# Reading an antibody's interface with a bacterial toxin-antitoxin protein

An arginine on one of the target's strands meets both antibody chains, flanked by a tryptophan and a nearby lysine. The target is the cytotoxic translational repressor of a toxin-antitoxin stability system from Enterobacterales, and the binder is an antibody Fv.

Target sequence: MKLLHFIETSLFQRKIDDLLSRDEYMEFQEYLRLDPEIGATISATGGCRKVRWAIQGKGKSGGIRVIYYYQTTEGEIYLLLVYPKNERENLSDEQKGQLRKIIAMIEGKK

Starting design: VH: QVQLVQSGAEVKKPGASVKVSCKASGYIDKENPLHWVRQAPGQGLEWMGYIQPDNGATKYNEKFKGKATMTSDTSASTAYMELSSLRSDDTAVYYCAREWDTSTGFEYWGQGTTVTVSS VL: DIVMTQSPSTLSASVGDRVTITCKASQSIGAKLAWYQQKPGKAPKLLISDASNLQSGVPSRFSGSGSGTEFTLTISSLQPDDFATYFCQQDYSRPFTFGQGTKLEIK

In silico complex, binder last:
């Protein structure tokens, strides 16, 4: 089993507490650990991925989208953004550019 | 509102190839994968893989690697799946399907393309 | 591969009956389970996502429950329009897999 570390942005940390319980978040982390490449890649972000996750028992619009980056070299998963699916359609070109800059900074520090 | 319209039925001989198309109309989230699912006559559903229309990235069910080749043309809002070296057991209905609003499953399905392989 | 096993394979019932179809996963999939209805010559129609979330436009007599490895689809009072084949599907782990189907027939 690959030893993977989660690294959260401050924005992700605040948002995730509003969306998932601790137990739900741990279940999501295990889902992502089993296959860090499960999320679809997002063009023009330098390798960010988007994955869908259900909020159990939360009704028809209960679901979140998690934006993350899997750095295979260090075995690290950067949890960058999370939002309910009903609050956001797609990332804008500006947001994708900002993500690309974040990924470049992460890779430049290595 | 998304609609998926597939190309028409095909009849092929063993050894031939076929290319099925799936054209999306309405709003298109280019990042959301477009999936291909097959259903042999009287049988269940098999997930074949997906393609991301915006960058052409694919993931195949290992069972269909070498059999299926998925491509897309974003300017035409159309995805394609080519089946090579057809055999009689490739006879099936082939669906394109798309995730959208839910966290599980596919909300939108094409009407299906029947491919019949017979000598 | 995660194997999805439905039971029964065929179910005969009368209008007004309460019917239950089960789906068992070969390993835990959390709530990453969808239910579809398929009528002859038609594409599958998503009924339920995330094990229990009823899709827009689906009659309220349909419900889903379960988590982990065991899931059920229930039709509380069977109607003539409900005679069809039903499939479960997981998208927890690739390859995404479907149950073999349950054909619901009129008695």
């Amino acid at each position: 089993m690959k030893l993977l570390h989660f690294i959260e942005t401050s924005l992700f940390q605040r948002k995730i507490d509003d969306l998932l319980s601790r137990d739900e978040y741990m279940e999501f982390q295990e889902y992502l650990r089993l296959d860090p490449e499960i999320g679809a890649t997002i063009s023009a972000t330098g390798g960010c991925r988007k994955v869908r996750w259900a909020i159990q028992g939360k009704g028809k619009s209960g679901g979140i989208r998690v934006i993350y980056y899997y750095q295979t070299t260090e075995g690290e998963i950067y949890l960058l953004l999370v939002y309910p699916k009903n609050e956001r359609e797609n990332l804008s070109d500006e947001q994708k550019g900002q993500l690309r800059k974040i990924i470049a900074m992460i890779e430049g520090k290595k | 509102q998304v609609q998926l319209v597939q190309s028409g039925a095909e009849v092929k001989k063993p050894g031939a190839s076929v290319k099925v198309s799936c054209k999306a109309s309405g709003y298109i989230d280019k990042e959301n994968p477009l999936h291909w699912v097959r259903q042999a006559p009287g049988q269940g559903l098999e997930w074949m893989g997906y393609i991301q229309p915006d960058n052409g990235a694919t993931k195949y069910n290992e069972k269909f690697k070498g059999k299926a080749t998925m491509t897309s043309d974003t300017s035409a809002s159309t995805a394609y799946m080519e089946l090579s070296s057809l055999r009689s057991d490739d006879t099936a209905v082939y669906y394109c399907a798309r995730e959208w609003d839910t966290s599980t499953g596919f909300e939108y399905w094409g009407q299906g393309t029947t491919v019949t392989v017979s000598s | 591969d995660i194997v999805m096993t439905q039971s029964p394979s065929t179910l005969s019932a009368s209008v007004g009956d309460r019917v239950t179809i089960t789906c068992k996963a070969s390993q835990s999939i959390g709530a990453k389970l969808a239910w579809y209805q398929q009528k002859p010559g038609k594409a599958p129609k998503l009924l339920i996502s995330d094990a229990s979330n009823l899709q827009s436009g689906v009659p309220s007599r349909f419900s889903g429950s379960g988590s982990g490895t065991e899931f059920t689809l229930t039709i509380s009072s069977l109607q003539p329009d409900d005679f069809a084949t039903y499939f479960c599907q997981q998208d927890y782990s690739r390859p995404f897999t479907f149950g073999q189907g349950t054909k619901l027939e009129i008695k």

Every structure here, like every gain, loss or tie, is computed rather than measured. Numbering runs sequentially along each chain, without an antibody scheme. Each variant is built on and compared with the baseline, the best design so far.

## The heavy-chain loops and the basic strands

Q: Heavy-chain D101 forms a salt bridge with target K85, and heavy-chain T102 hydrogen-bonds through its backbone to target R52. Might D101F+T102L make a weaker binder?

A: Yes, it is predicted to be weaker, and no reliable pose emerges. Losing an acid beside a basic surface may contribute.

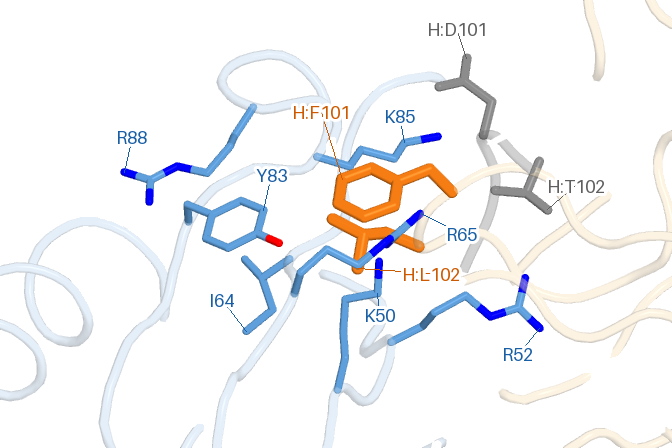
Heavy-chain D101F+T102L, overlaid on the baseline pose near target R52, R65 and K85, with old side chains gray, new ones orange and target residues blue. Each close-up shows one of several predicted models, with close polar atoms joined by dashes; the description keeps to bonds found in a majority of the models.

Q: Heavy-chain D29 pairs with target K50, while the heavy-chain T102 backbone bonds to target R52. If we make D29F+T102L, do we lose affinity?

A: Yes, predicted affinity falls. The pose is uncertain, and neither mutation can be blamed individually.

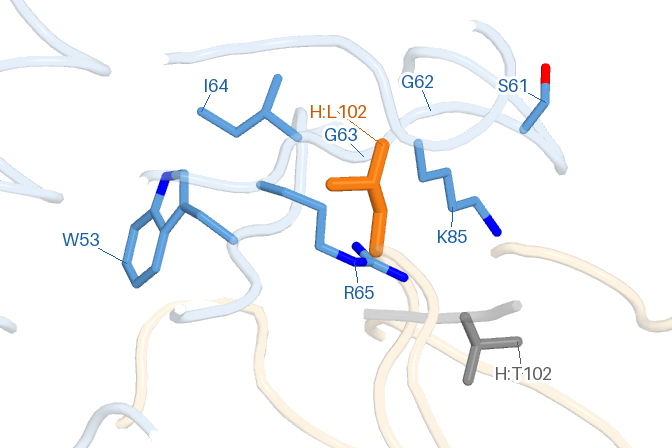
Heavy-chain T102L, overlaid on the baseline pose near target W53, I64 and R65.

Q: Heavy-chain E31 pairs with target K50 and K96, heavy-chain D101 with target K85, and heavy-chain S103 rests against target W53 and A54. Is E31D+D101F+S103L better, worse or a tie?

A: Worse, by computation, with no dependable placement. A shorter acid, a missing charge or added bulk could each be responsible.

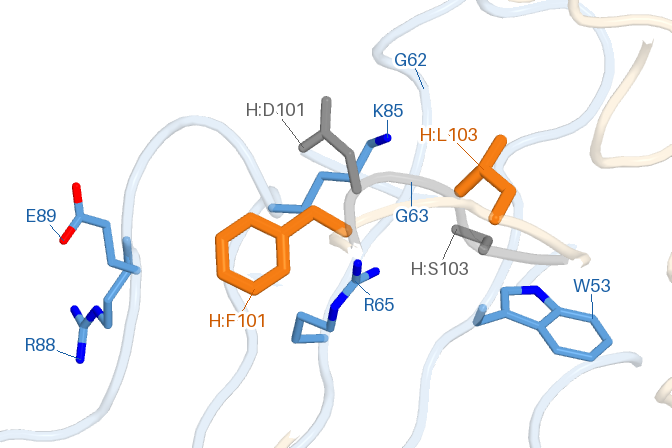
Heavy-chain S103L+D101F, overlaid on the baseline pose near target W53, R65 and K85.

Q: Heavy-chain S103 touches target W53 and A54, heavy-chain G105 grazes target R52, and light-chain D50 meets target A54. What does heavy-chain S103R+G105D with light-chain D50Y do to binding?

A: Modelled binding weakens, and the new contacts are unresolved. All three side chains grow, so crowding is plausible.

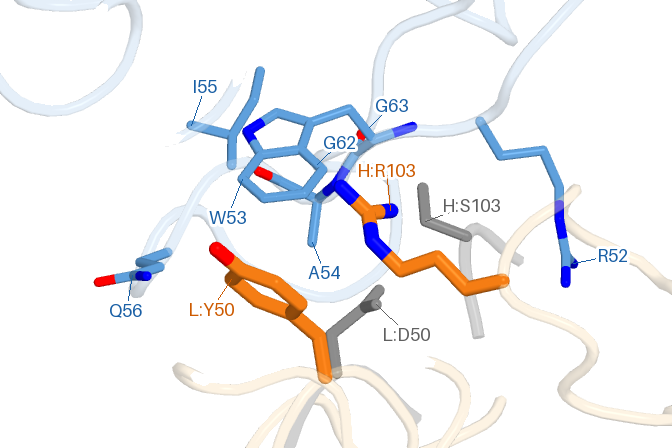
Heavy-chain S103R and light-chain D50Y, overlaid on the baseline pose near target R52, W53 and A54.

## The target helix and the loop that follows

Q: Light-chain G30 skims target E27, light-chain A31 touches target Q56, and light-chain Y92 lies against target Y31 and L34. Does G30R+A31Q+Y92I gain affinity?

A: No, it reduces predicted affinity. Without a trustworthy pose, the contacts cannot say why.

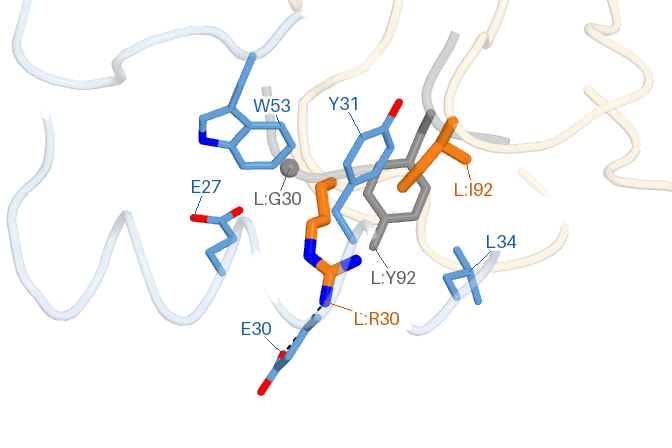
Light-chain Y92I+G30R near target E27, Y31 and L34.

Q: Heavy-chain Q52 touches target A40 and T41, hydrogen-bonding to the latter. Could you tell whether Q52A weakens the binder?

A: It is predicted to be roughly equivalent, so the start remains the baseline. Alanine makes no lasting contact, and bonds elsewhere to target K50 and S43 disappear. Heavy-chain E31 picks up target I42, N90 and L91, which may compensate.

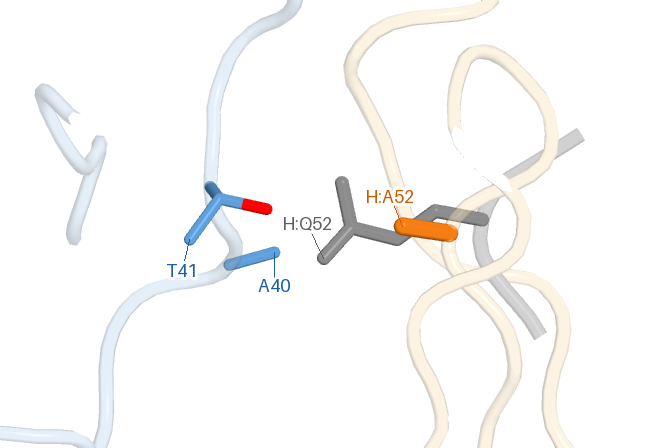
Heavy-chain Q52A beside target A40 and T41.

Q: Light-chain Y92 covers Y31 and L34 on the target helix. If we make Y92N alone, do we lose affinity?

A: Yes, computed affinity drops, and the antibody has no clear placement. Asparagine may be too short to cover this hydrophobic patch.

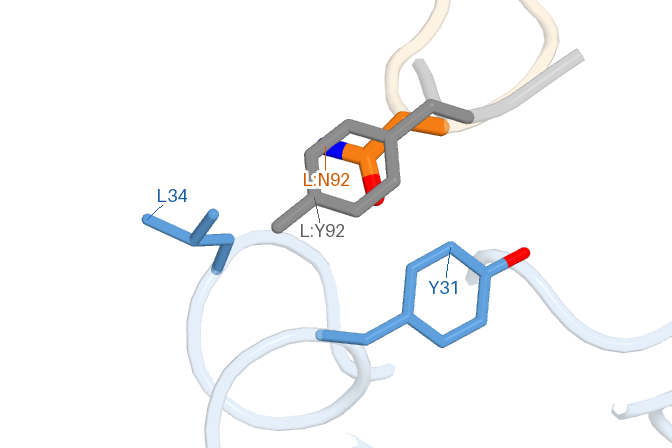
Light-chain Y92N beside target Y31 and L34.

Q: Light-chain R94 forms a salt bridge with target D35, bonds to the target E37 backbone and leans on target I38. Would you tag R94H better, worse or tied?

A: Far better, as predicted, and it becomes the baseline. Histidine keeps the contact with target I38 and bonds through its backbone to target D35, which light-chain S93 now touches too. Some heavy-chain contacts with target A40, T41 and K50 lapse. A compact ring may fit this loop better than a long, flexible arginine, even at the price of a salt bridge.

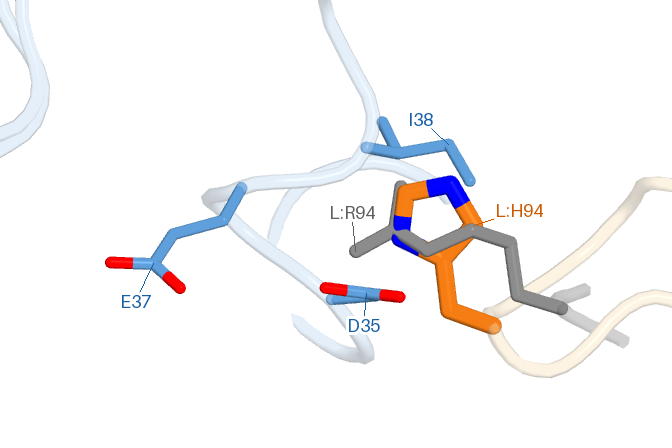
Light-chain R94H beside target D35, E37 and I38.

## CDR-H3 and its neighbouring loops

Q: Heavy-chain E31 pairs with target K96, heavy-chain T102 now only brushes target R52, and light-chain Y92 covers target Y31 and L34. What follows from heavy-chain E31G+T102R with light-chain Y92N?

A: Predicted binding becomes far weaker, with no settled pose. Y92N is unfavorable alone, and removing an acid while adding arginine near basic residues probably compounds the cost.

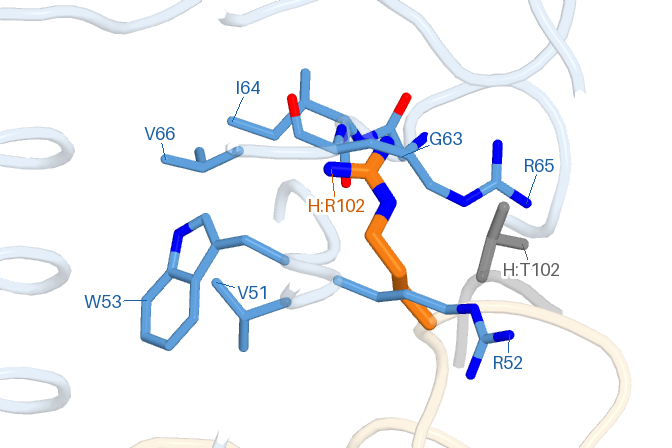
Heavy-chain T102R, overlaid on the baseline pose near target R52, W53 and R65.

Q: In this baseline, heavy-chain D101 forms salt bridges with target R65 and K85. Is D101F alone a gain-of-affinity mutation?

A: No, predicted affinity falls sharply, and no pose can be trusted. With the mutation isolated, the likely lesson is that this basic cluster prefers a small acid to a bulky, uncharged ring.

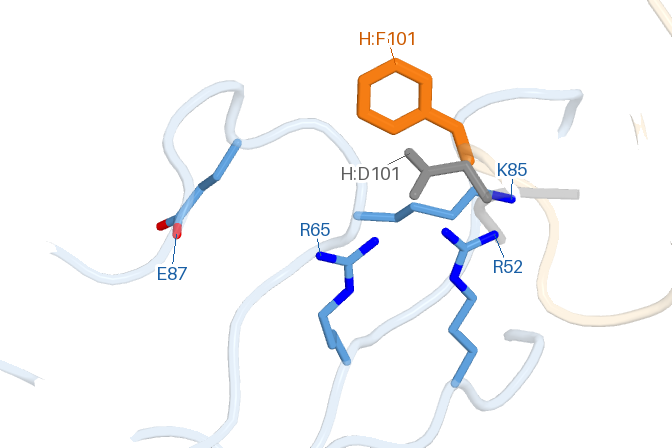
Heavy-chain D101F near target R52, R65 and K85.

Q: Heavy-chain W100 scarcely reaches target R52, and light-chain Y92 rests on target Y31 and L34. Would heavy-chain W100E with light-chain Y92Q give a weaker binder?

A: A stronger one, in fact, by prediction, and both mutations enter the baseline. Glutamine retains the helix contacts and adds a hydrogen bond to the target Y31 backbone, perhaps reaching where asparagine cannot. Glutamate only grazes target R52 and R65, though its charge may suit them. Neither mutation can claim the gain alone.

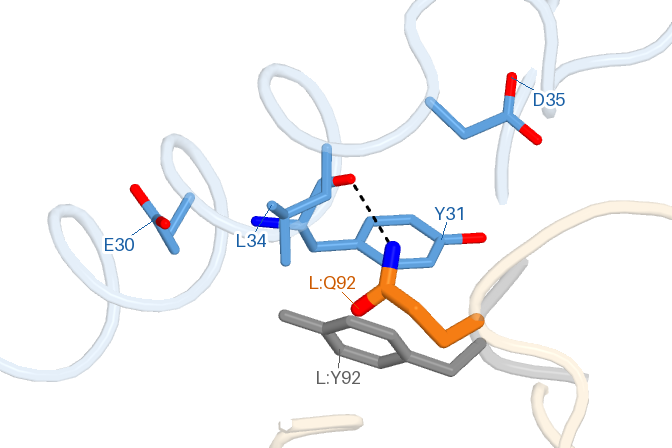
Light-chain Y92Q near target Y31, L34 and D35.

Q: Heavy-chain Q52 contacts target A40 and the T41 backbone, while heavy-chain S103 nestles against target R52 and W53. Does making Q52D+S103I cost affinity?

A: Yes, modelled affinity falls a long way. Neither new residue holds a contact, the antibody shifts, and heavy-chain E31 loses target K96. Since Q52A is tolerated in the starting design, the branched isoleucine is a suspect, but the new acid may also matter.

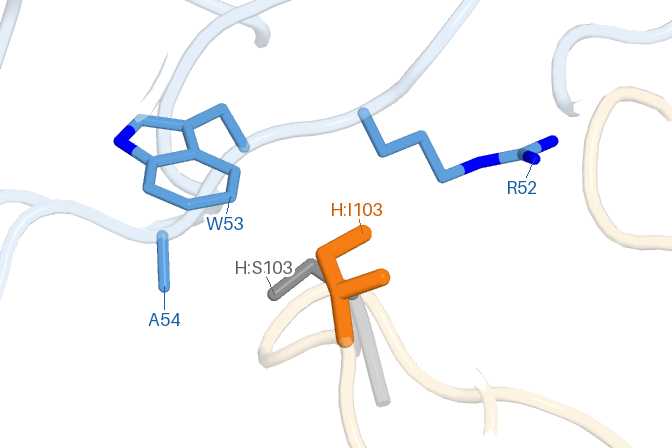
Heavy-chain S103I near target R52, W53 and A54.

Q: Heavy-chain D101 pairs with target K85. Light-chain H94 and F96 both touch target I38, with the histidine's backbone bonded to target D35. How would you tag heavy-chain D101M with light-chain H94F+F96R: better, worse or tie?

A: Worse, in the prediction. Phenylalanine preserves the histidine's contacts, but methionine offers target K85 only a backbone hydrogen bond, and arginine hardly meets target I38. The lost charge pair and thinner hydrophobic contact are the likelier causes.

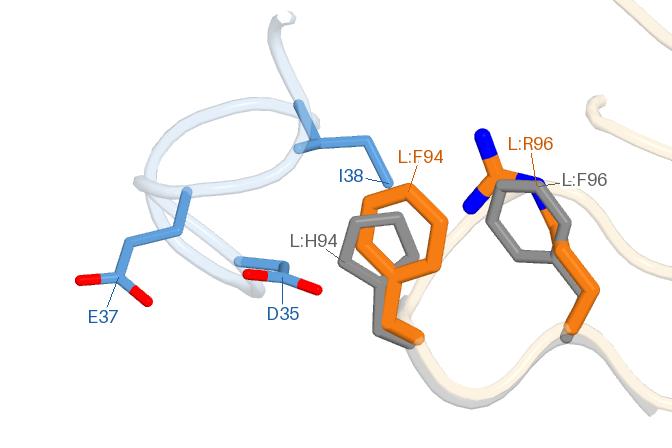
Light-chain H94F+F96R near target D35, E37 and I38.

Q: Heavy-chain Q52 meets target A40 and T41, heavy-chain S103 meets target R52 and W53, and light-chain H94 meets target D35 and I38. How does heavy-chain Q52Y+S103Y with light-chain H94Y affect binding?

A: Binding is expected to be much weaker. Heavy-chain Y52 and light-chain Y94 still touch target A40 and I38, respectively, but their predecessors' hydrogen bonds are gone. Heavy-chain Y103 moves to target Y31, possibly because a ring cannot fit where serine sits.

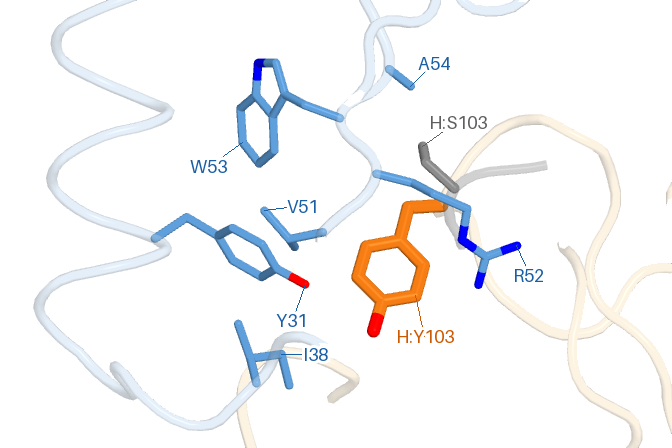
Heavy-chain S103Y near target Y31, R52 and W53.

Q: Heavy-chain T102 lightly touches target R52, and heavy-chain S103 lies against target R52 and W53. Does T102P+S103N improve affinity?

A: No, it greatly reduces computed affinity. The pose moves, leaving proline against target R52 and W53 and asparagine against target Y31. Proline restricts the backbone and may reshape the loop, although its effect is not isolated.

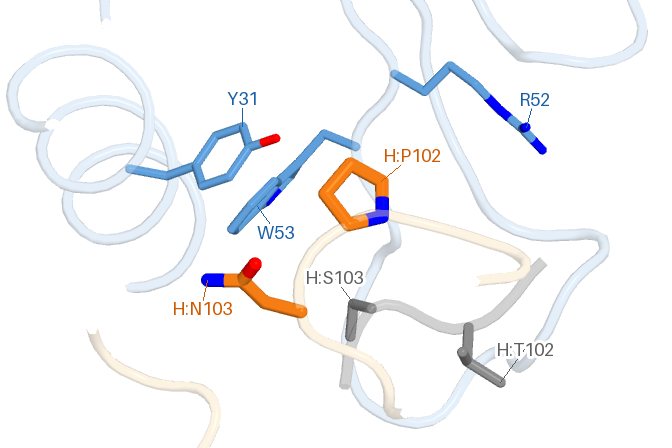
Heavy-chain S103N+T102P near target Y31, R52 and W53, with the old binder overlaid on the new pose.

Q: Heavy-chain D54 just brushes target S43, heavy-chain T104 has no stable contact, and light-chain Q92 engages target Y31 and L34. Might heavy-chain D54Y+T104Q with light-chain Q92Y weaken binding?

A: No, predicted binding strengthens, and this variant becomes the baseline. Heavy-chain Y54 lies across target T41 and S43 and hydrogen-bonds to T41, while heavy-chain Q104 skims target R52. Light-chain Y92 keeps the helix packing without glutamine's hydrogen bond. Heavy-chain E31 trades target N90 for I42 and S43. Fuller coverage of this target loop may explain the gain, which cannot be assigned to one mutation.

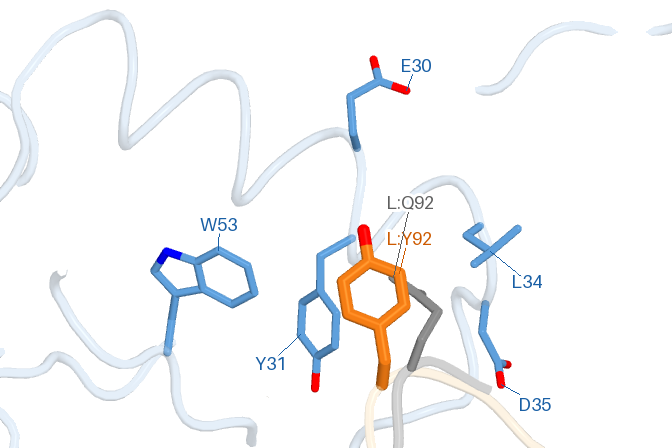
Light-chain Q92Y near target Y31, L34 and W53.

## The whole interface

That last variant is the best overall and is predicted to bind far better than the start. It carries heavy-chain D54Y+W100E+T104Q and light-chain R94H, with light-chain position 92 back to tyrosine.

Final design: VH: QVQLVQSGAEVKKPGASVKVSCKASGYIDKENPLHWVRQAPGQGLEWMGYIQPYNGATKYNEKFKGKATMTSDTSASTAYMELSSLRSDDTAVYYCAREEDTSQGFEYWGQGTTVTVSS VL: DIVMTQSPSTLSASVGDRVTITCKASQSIGAKLAWYQQKPGKAPKLLISDASNLQSGVPSRFSGSGSGTEFTLTISSLQPDDFATYFCQQDYSHPFTFGQGTKLEIK

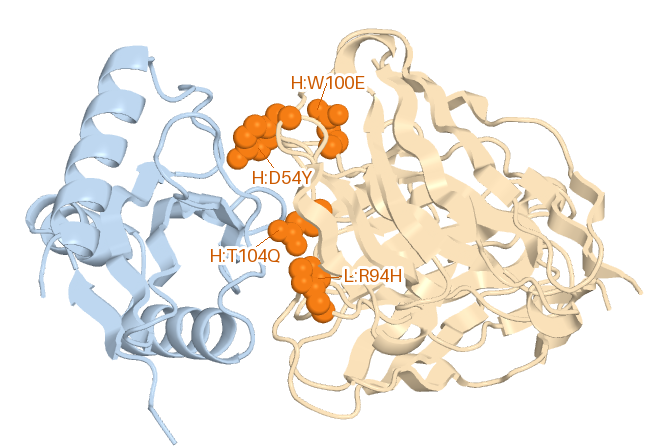
The final complex, with the target pale blue, the binder pale orange and side chains that differ from the start as orange spheres.

The predictions favor an acid facing the target's basic strands. Heavy-chain D101 ends up paired with target K50, R52 and R65, and every variant replacing it fares worse. Heavy-chain E31 supplies another acid for target K96.

Along the target helix and following loop, they favor a compact, polar ring at light-chain 94, where histidine meets target D35 and I38 and gives the clearest single gain. Light-chain F96 adds hydrophobic cover for target I38. Light-chain 92 appears to need enough reach for target Y31 and L34, which tyrosine and glutamine both provide. Heavy-chain Y54 seems to suit target T41 and S43, though it, like heavy-chain E100 and Q104, is supported only in combination. Heavy-chain Q52 makes hydrogen bonds yet appears dispensable.

The predictions argue against hydrophobic replacements at heavy-chain 101 and asparagine at light-chain 92. They also favor keeping heavy-chain T102 and S103 small and polar beside target R52 and W53: every variant altering them loses ground, although always alongside other mutations.